Editing a minibinder against an arsR-type HTH protein

The target was an HTH arsR-type domain-containing protein from Candidatus Coatesbacteria.

Target sequence: MPTDPNPSEVFRILGARRRLAIIRILRHHGPSGANKIAQILGITPAAASQHLKALRQAGLVISERHGYHIPYSLNEETLSECCCEITQACGMHHRLPEPPVGNLEALLEYKARLEEKLEFVKERIAELRSEV

Starting binder sequence: SDAERVRANRRLALEMIDGLAPFLEEEAPESGRALLALYREQAEEMRPENAEAVVARIMSNFFRIIDYYVEYGVGSEEFVREIAEESRR

The predicted pose of the binder on its target:
């Protein structure tokens, strides 16, 4: 596919922590609009949109307007192809690493991240219930 | 030629390293800087017989680090340290 980003471009784009945090959001919360992403990251919607534009231009996310909403989702095809072209990483992409169980500080940080993830899930549940 | 091939692979390796460096320096400042230094050394020392293998190792391990961060969001310092230790062997 002539649209595949080269590896150096991918790592340049993902070297910005905010853009990787957006990838985390899309992986764990599913398709999300710029306003929700901005809220989660504590940045302006304009800043989130600029990051999303960079990710979309690199082929790492896709978007499609649905009325008022422009949800972004991961481009799984591009991510899979980047993993496969030069390396043996494709098999490992489907296997999650083990959590950091041998380090107290890391476990406390992990606990805090799980609590944050729980709050996102609670908010999504509330949203789905209000849409009834 | 071998020289052109090595130069192309070295350039790609260094570009990947420089691209992910800001994330590594922020998220895993101790082990990330160590890994970056190691991979810059390996990129500079690559030879025709191992040039593609060096690029593949760097790319694969950078994706492993990204996957770890995307899944867990924590523990990057220890995970990156393990990767650096693996890469010295």
């Amino acid at each position: 596919m002539p649209t595949d980003p080269n590896p150096s471009e991918v790592f340049r784009i993902l070297g910005a922590r905010r853009r990787l945090a957006i990838i985390r959001i899309l992986r764990h919360h599913g398709p999300s609009g710029a306003n929700k992403i901005a809220q989660i990251l504590g940045i302006t919607p304009a800043a989130a949109s600029q990051h999303l534009k960079a990710l979309r231009q690199a082929g790492l996310v896709i978007s499609e307007r649905h009325g008022y909403h422009i949800p972004y989702s991961l481009n799984e095809e591009t991510l899979s192809e980047c993993c496969c072209e030069i390396t043996q990483a494709c098999g490992m992409h489907h296997r999650l690493p083990e959590p950091p169980v041998g380090n107290l500080e890391a476990l406390l940080e992990y606990k805090a991240r799980l609590e944050e993830k729980l709050e996102f899930v609670k908010e999504r549940i509330a949203e789905l219930r209000s849409e009834v | 030629s071998d020289a052109e091939r090595v130069r192309a692979n070295r350039r790609l390796a260094l570009e990947m390293i420089d691209g992910l460096a800001p994330f590594l320096e922020e998220e895993a400042p101790e082990s990330g800087r160590a890994l970056l230094a190691l991979y810059r050394e390996q990129a500079e020392e690559m030879r025709p017989e191992n040039a593609e293998a060096v690029v593949a190792r760097i790319m694969s391990n950078f994706f492993r680090i990204i996957d770890y961060y995307v899944e867990y969001g924590v523990g990057s310092e220890e995970f990156v340290r393990e990767i650096a230790e693996e890469s010295r062997r």

All structures and binding outcomes here were predicted by computation, and none was measured in an experiment.

The first variant, E15Y/E71L, was far less likely to bind, by the model, than the starting design, which remained the parent. Binder E15 in helix 1 had hydrogen bonded to target S8, and E71 in helix 3 had rested against target L96. The variant could not be placed reliably, so the lost hydrogen bond was only one possible cause.

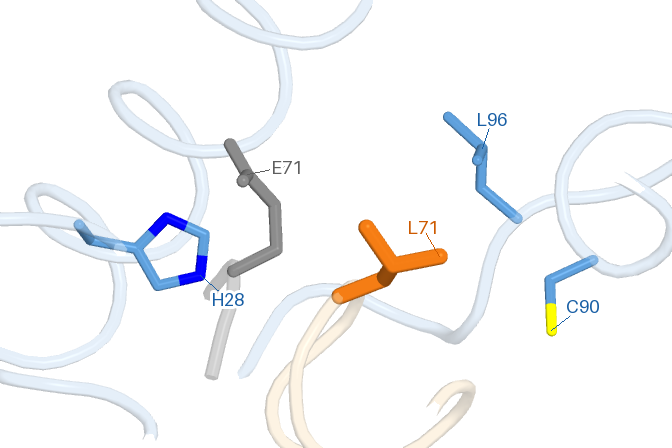
E71L near target H28, C90 and L96, with the old side chain gray, the new one orange and target residues blue. The close-ups each come from a single predicted structure, whose polar contacts are dashed; only those that persist from model to model count as bonds in the text.

V70A/V74L had much lower predicted affinity and was dropped. Binder V70 in helix 3 had nestled against target I23, R24 and R27, while V74 in the following loop had met target E109, Y110 and R113. No dependable complex emerged. Alanine may have underfilled the first site, or leucine crowded the second.

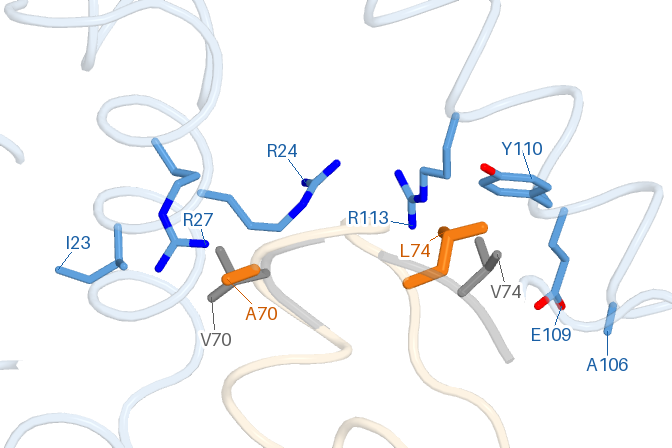
V70A/V74L overlaid on the parent's pose, with target I23, R24, R27, E109, Y110 and R113.

With L20F/E82R the modelled interface improved, and this became the parent. In binder helix 1, leucine had touched target F11, whereas phenylalanine also reached target L14. In helix 4, E82 had lacked a stable partner, but arginine formed a salt bridge with target E98 and lay against target V101. Wider hydrophobic coverage, the new charge pair or both could have outweighed some packing lost at target S8 and R24.

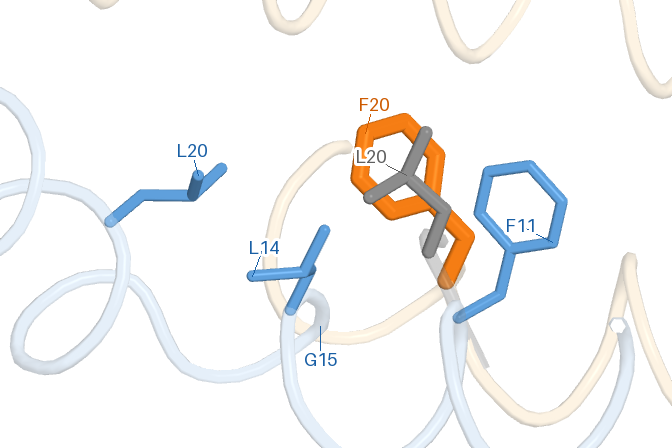
L20F beside target F11, L14, G15 and L20.

M59L/V70A was far inferior by the score. Binder M59 in helix 3 had spanned target P7, F11 and I86, and V70 had sat against target I23 and R27. The variant's placement was uncertain. Seeing V70A in another poor result suggested that valine's bulk mattered, although branched leucine might also have fitted badly where flexible methionine had been.

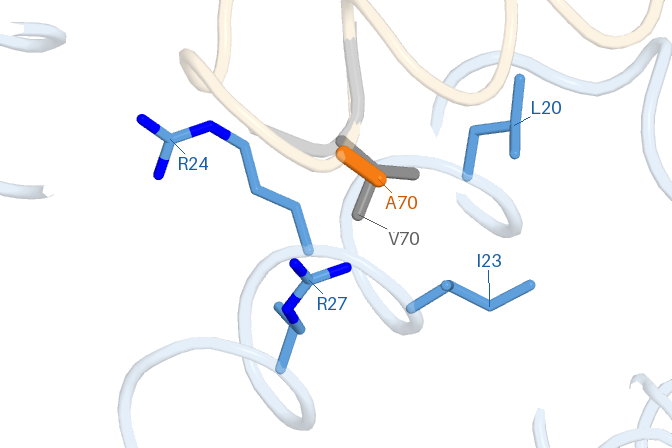
V70A superimposed on the parent's pose, among target L20, I23, R24 and R27.

Y72Q/V74Y lowered predicted affinity sharply. Binder Y72, at the end of helix 3, had hydrogen bonded to the backbone of target E98 and leaned on target P100 and Y110, while V74 had touched target A106. The model found no convincing arrangement, leaving the loss of one ring and the addition of another equally suspect.

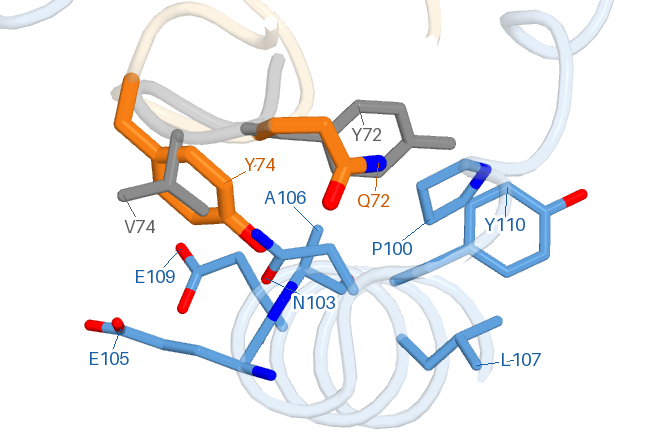
Y72Q/V74Y laid over the parent's pose, with target P100, A106 and Y110.

Y69F/G75A was much less likely to bind, by the model. Binder Y69 in helix 3 had contacted target L20, and loop residue G75 had only grazed target N103. Those contacts did not explain the drop, and the variant had no trustworthy pose. The tyrosine hydroxyl or glycine's backbone freedom may have mattered.

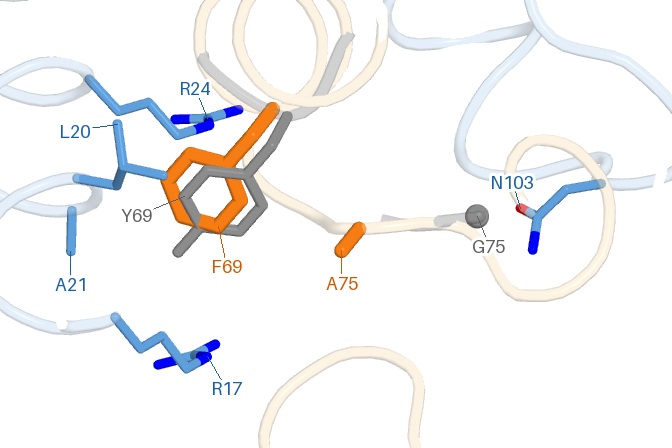
Y69F/G75A overlaid on the parent's pose, near target R17, L20, R24 and N103.

F63W raised predicted affinity and was carried forward. Phenylalanine at this helix 3 position had lain against target V10, F11 and I86. Tryptophan met target V10, F11, L14 and C82. Elsewhere, binder F79 gained contact with target P97, and binder Y72 lost a backbone hydrogen bond to target R24. As a lone edit, tryptophan earned the credit, probably because its larger ring filled the hydrophobic space between target helices more completely.

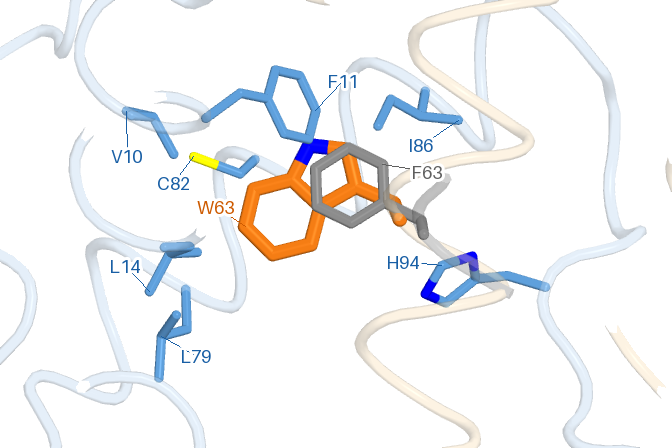
F63W among target V10, F11, L14, C82 and I86.

F62L left predicted affinity about unchanged, so the parent stayed. Both side chains at this helix 3 position rested on target F11, suggesting that a hydrophobic residue sufficed without being aromatic. Binder F20 gained contact with target G15 and L20, and binder E26 paired with target R17, with no net benefit.

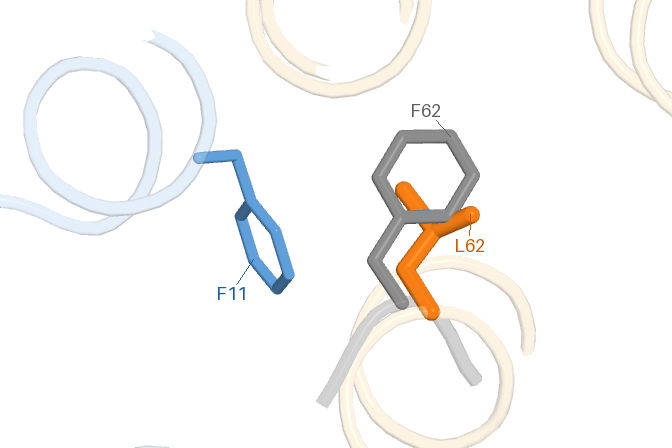
F62L next to target F11.

Y68M was roughly level with the parent by the score and was not kept. Tyrosine in binder helix 3 had touched target P97, whereas methionine found no lasting partner. The pose shifted, binder F79 left target P97, and binder E71 gained a salt bridge to target R27. The proline contact therefore seemed dispensable, or at least replaceable.

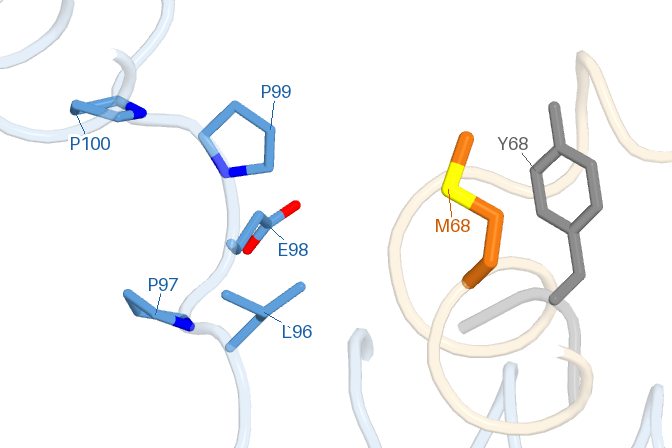
Y68M alongside target L96, P97, E98, P99 and P100.

F62L/D67F/V74N was superior by the score and became the parent. Binder L62 stayed on target F11. In helix 3, D67 had hydrogen bonded to target H94, and phenylalanine instead settled against C83 in a target helix. Binder N74 gave up valine's contact with target E109. Meanwhile, binder F20 spread onto target G15 and L20, binder E71 paired with target R27, and packing along target P97 to P99 receded. Since F62L alone had been neutral, new hydrophobic packing by F67 was a plausible explanation, though no variant isolated it.

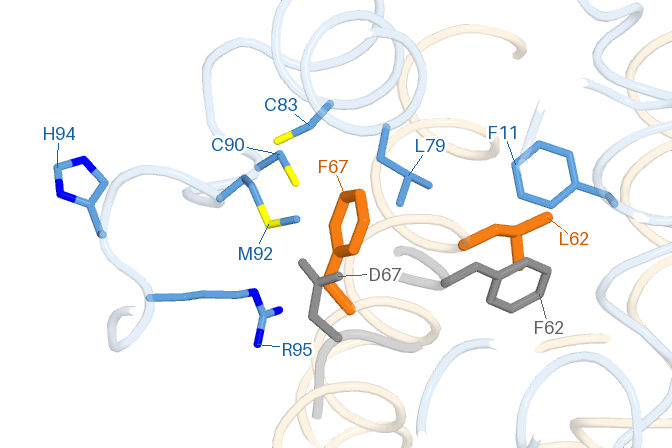
D67F and F62L with target F11, L79, C83 and H94.

With S60H/Y69R/E71W the modelled interface deteriorated severely. In binder helix 3, H60 made fuller contact with target I86 than serine had. However, binder Y69 had lain against target L20 and R24, and arginine there put positive charge close to target R17 and R24. Binder W71 touched target R27 and P97 but could not keep the salt bridge. Repulsion and lost charge pairing probably both hurt.

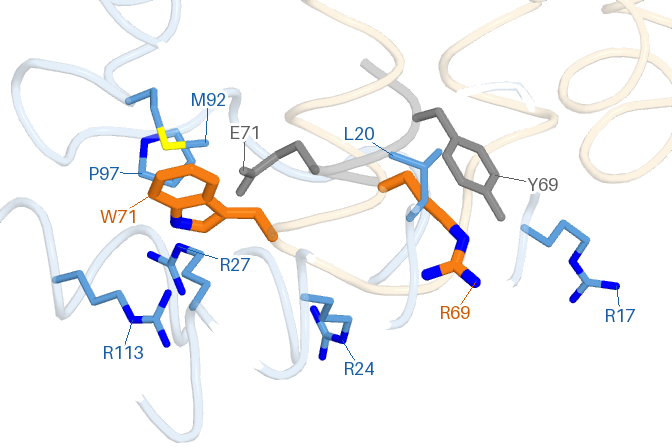
E71W and Y69R near target R17, L20, R24, R27 and P97.

Y69L/E71D gave much lower predicted affinity. Binder L69 still reached target L20 but lost the packing and backbone hydrogen bond to target R24. Binder D71 kept the salt bridge to target R27, yet lost the backbone hydrogen bonds to target R24 and H28. Binder F23 also lost its bond to target G15. Preserving the charge was apparently not enough when both side chains were shortened.

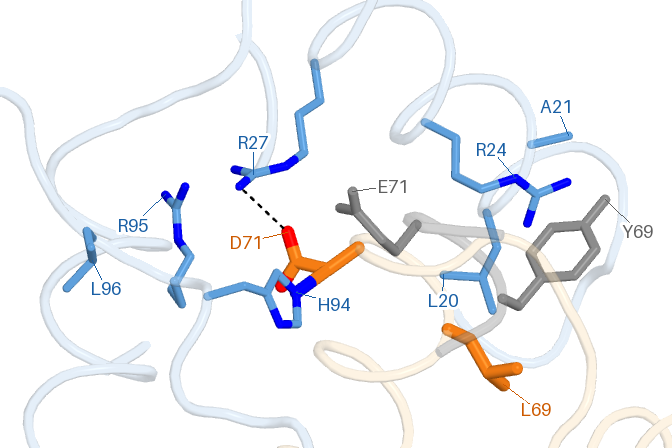
E71D and Y69L beside target L20, R24 and R27.

E71A/G73A was far inferior to the parent by the score. Binder A71 merely brushed target H28, with neither the salt bridge nor the backbone hydrogen bonds of glutamate. In the loop, A73 pressed closer to target R24 than glycine had, while binder V70 lost its backbone bond to that arginine. The extra methyl contact seemed a poor exchange for this polar network.

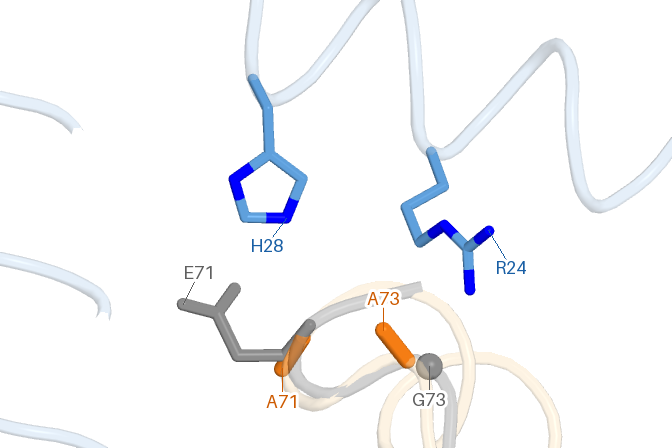
E71A/G73A with target R24 and H28, the old binder laid onto the new pose.

P22Q/E71R made binding far less likely, by the model. Binder position 22 in helix 1 only skimmed target G15 with either residue. Binder R71 lost glutamate's salt bridge and backbone bonds, making just glancing contact with target R24, H28 and M92. Reversing the charge beside the target's arginines was the likelier cause.

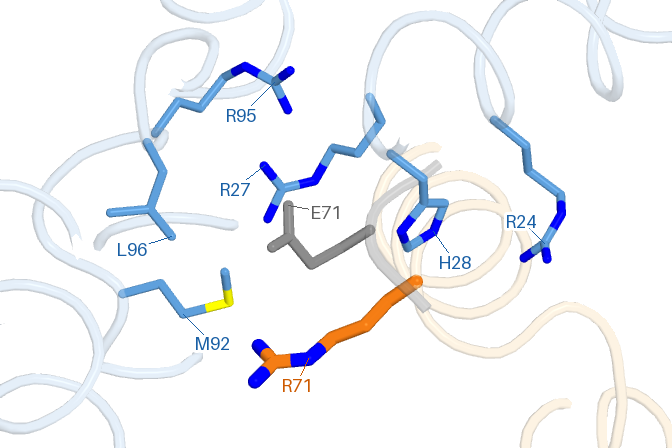
E71R near target R24, R27, H28 and M92.

For M16Y/F23M/Y69K, predicted affinity fell steeply. In binder helix 1, M16 had covered target P7 and F11, and F23 had lain across target G15, R17 and L20. Binder Y69 had met target L20 and R24. Without a reliable pose the cause stayed open, though lysine could have been repelled by the nearby target arginines.

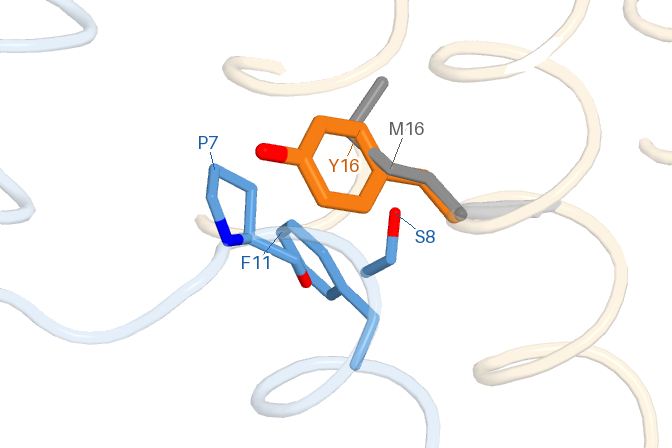
M16Y superimposed on the parent's pose, with target P7, S8 and F11.

F23R/E26G was inferior by the score. Binder R23 kept the backbone hydrogen bond to target G15 and contact with target L20, but no longer lay against target R17. Glycine removed binder E26's contact with that arginine, and binder E27 lost its salt bridge to it. Making this end of helix 1 more positive probably suited target R17 poorly.

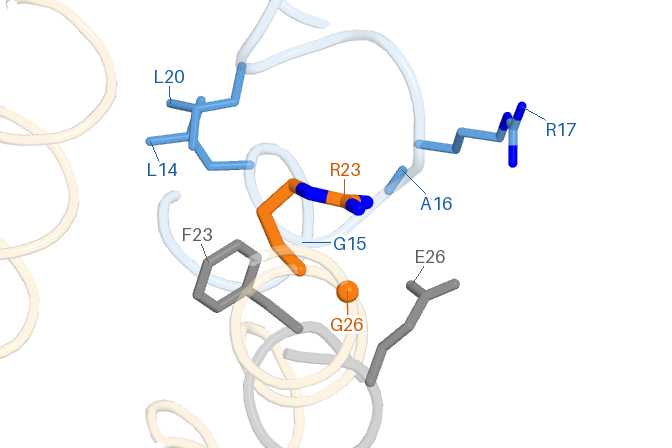
F23R/E26G beside target G15, R17 and L20.

M16Y/V70E was much less likely to bind, by the model, and could not be positioned with confidence. Tyrosine may have been too bulky for methionine's place on target P7 and F11. Glutamate might look suitable near target R24 and R27, but binder V70 had also covered target I23, where burying a charge would probably be costly.

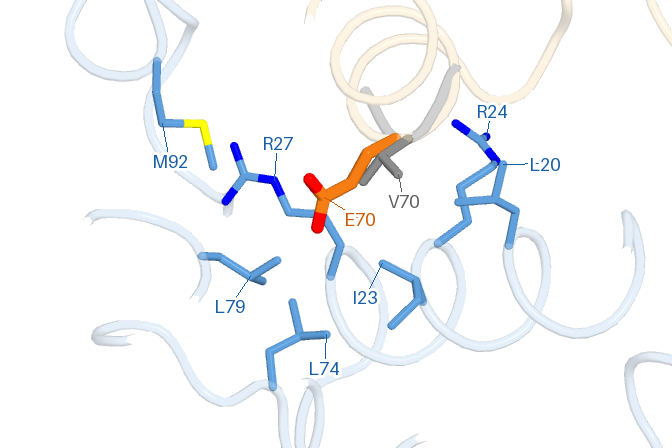
V70E overlaid on the parent's pose, among target L20, I23, R24 and R27.

F23L/E26V/Y72D had lower predicted affinity. Binder L23 and V26 kept their predecessors' contacts around target R17, and D72 lost only tyrosine's faint touch on target R24, so the edited sites explained little. Elsewhere, binder F20 and I66 came away from target L20, and binder W63 left target I86 while gaining C83, hinting at a looser hydrophobic fit.

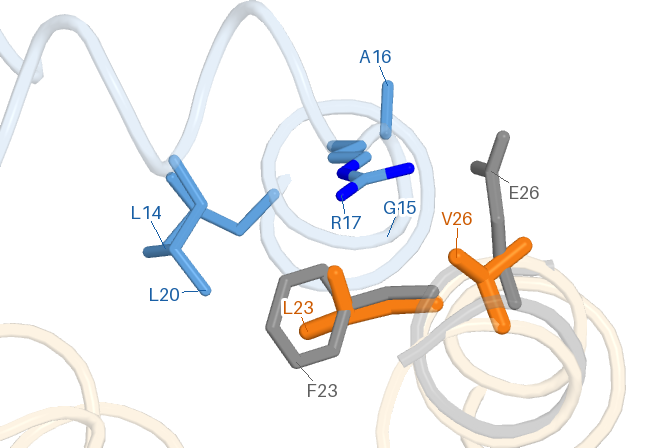
F23L and E26V with target G15, R17 and L20.

E15V/I66M/E71K was greatly inferior by the score. Binder E15 had hydrogen bonded to target S8, I66 in helix 3 had fitted against target F11, L14 and L20, and E71 had paired with target R27. No credible complex was predicted. The charge reversal echoed E71R, but any of the edits could have contributed.

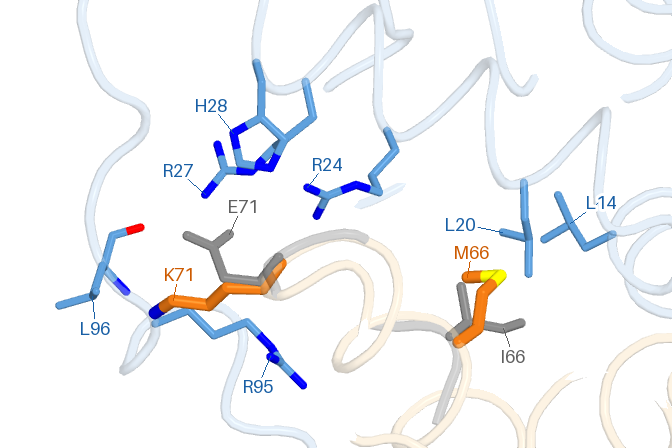
E71K and I66M laid over the parent's pose, with target L14, L20, R24, R27 and H28.

The best design overall carried L20F/F62L/W63's parent edit F63W together with D67F/V74N/E82R. It was far superior to the starting design by the score, and its interface was predicted with confidence.

Final binder sequence: SDAERVRANRRLALEMIDGFAPFLEEEAPESGRALLALYREQAEEMRPENAEAVVARIMSNLWRIIFYYVEYGNGSEEFVRRIAEESRR

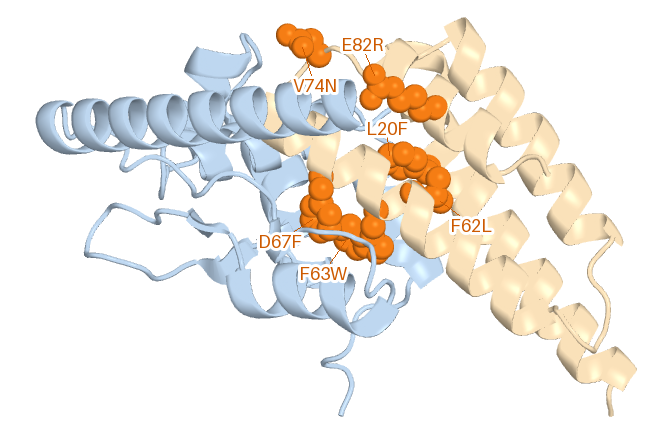
The final complex, with the target pale blue, the binder pale orange and side chains that differ from the start as orange spheres.

The predictions favored a broad hydrophobic face, built from binder helices 1 and 3, over target F11, L14 and L20 and extending to target C82, C83 and I86. Binder M16, F20, F23, M59, L62, W63, I66 and F67 supplied it. Tryptophan at 63 had the clearest support, phenylalanines at 20 and 67 arrived in improved combinations, and position 62 accepted leucine or phenylalanine.

Around that face, the model preferred binder glutamates: E15 at target S8, E26 and E27 at target R17, and E71 at target R27. It also favored tyrosine at binder 69 and valine at 70, where backbone hydrogen bonds tied the end of helix 3 to target R24 and H28. Contacts with target P97 to P99 appeared more expendable.

The predictions argued against positive charge at binder 23, 69 or 71, a smaller or charged residue at 70, and tyrosine at 16. Every variant that replaced binder Y69, V70 or E71 had far lower predicted affinity, although each carried other edits too, so these warnings rested on recurring patterns rather than isolated tests.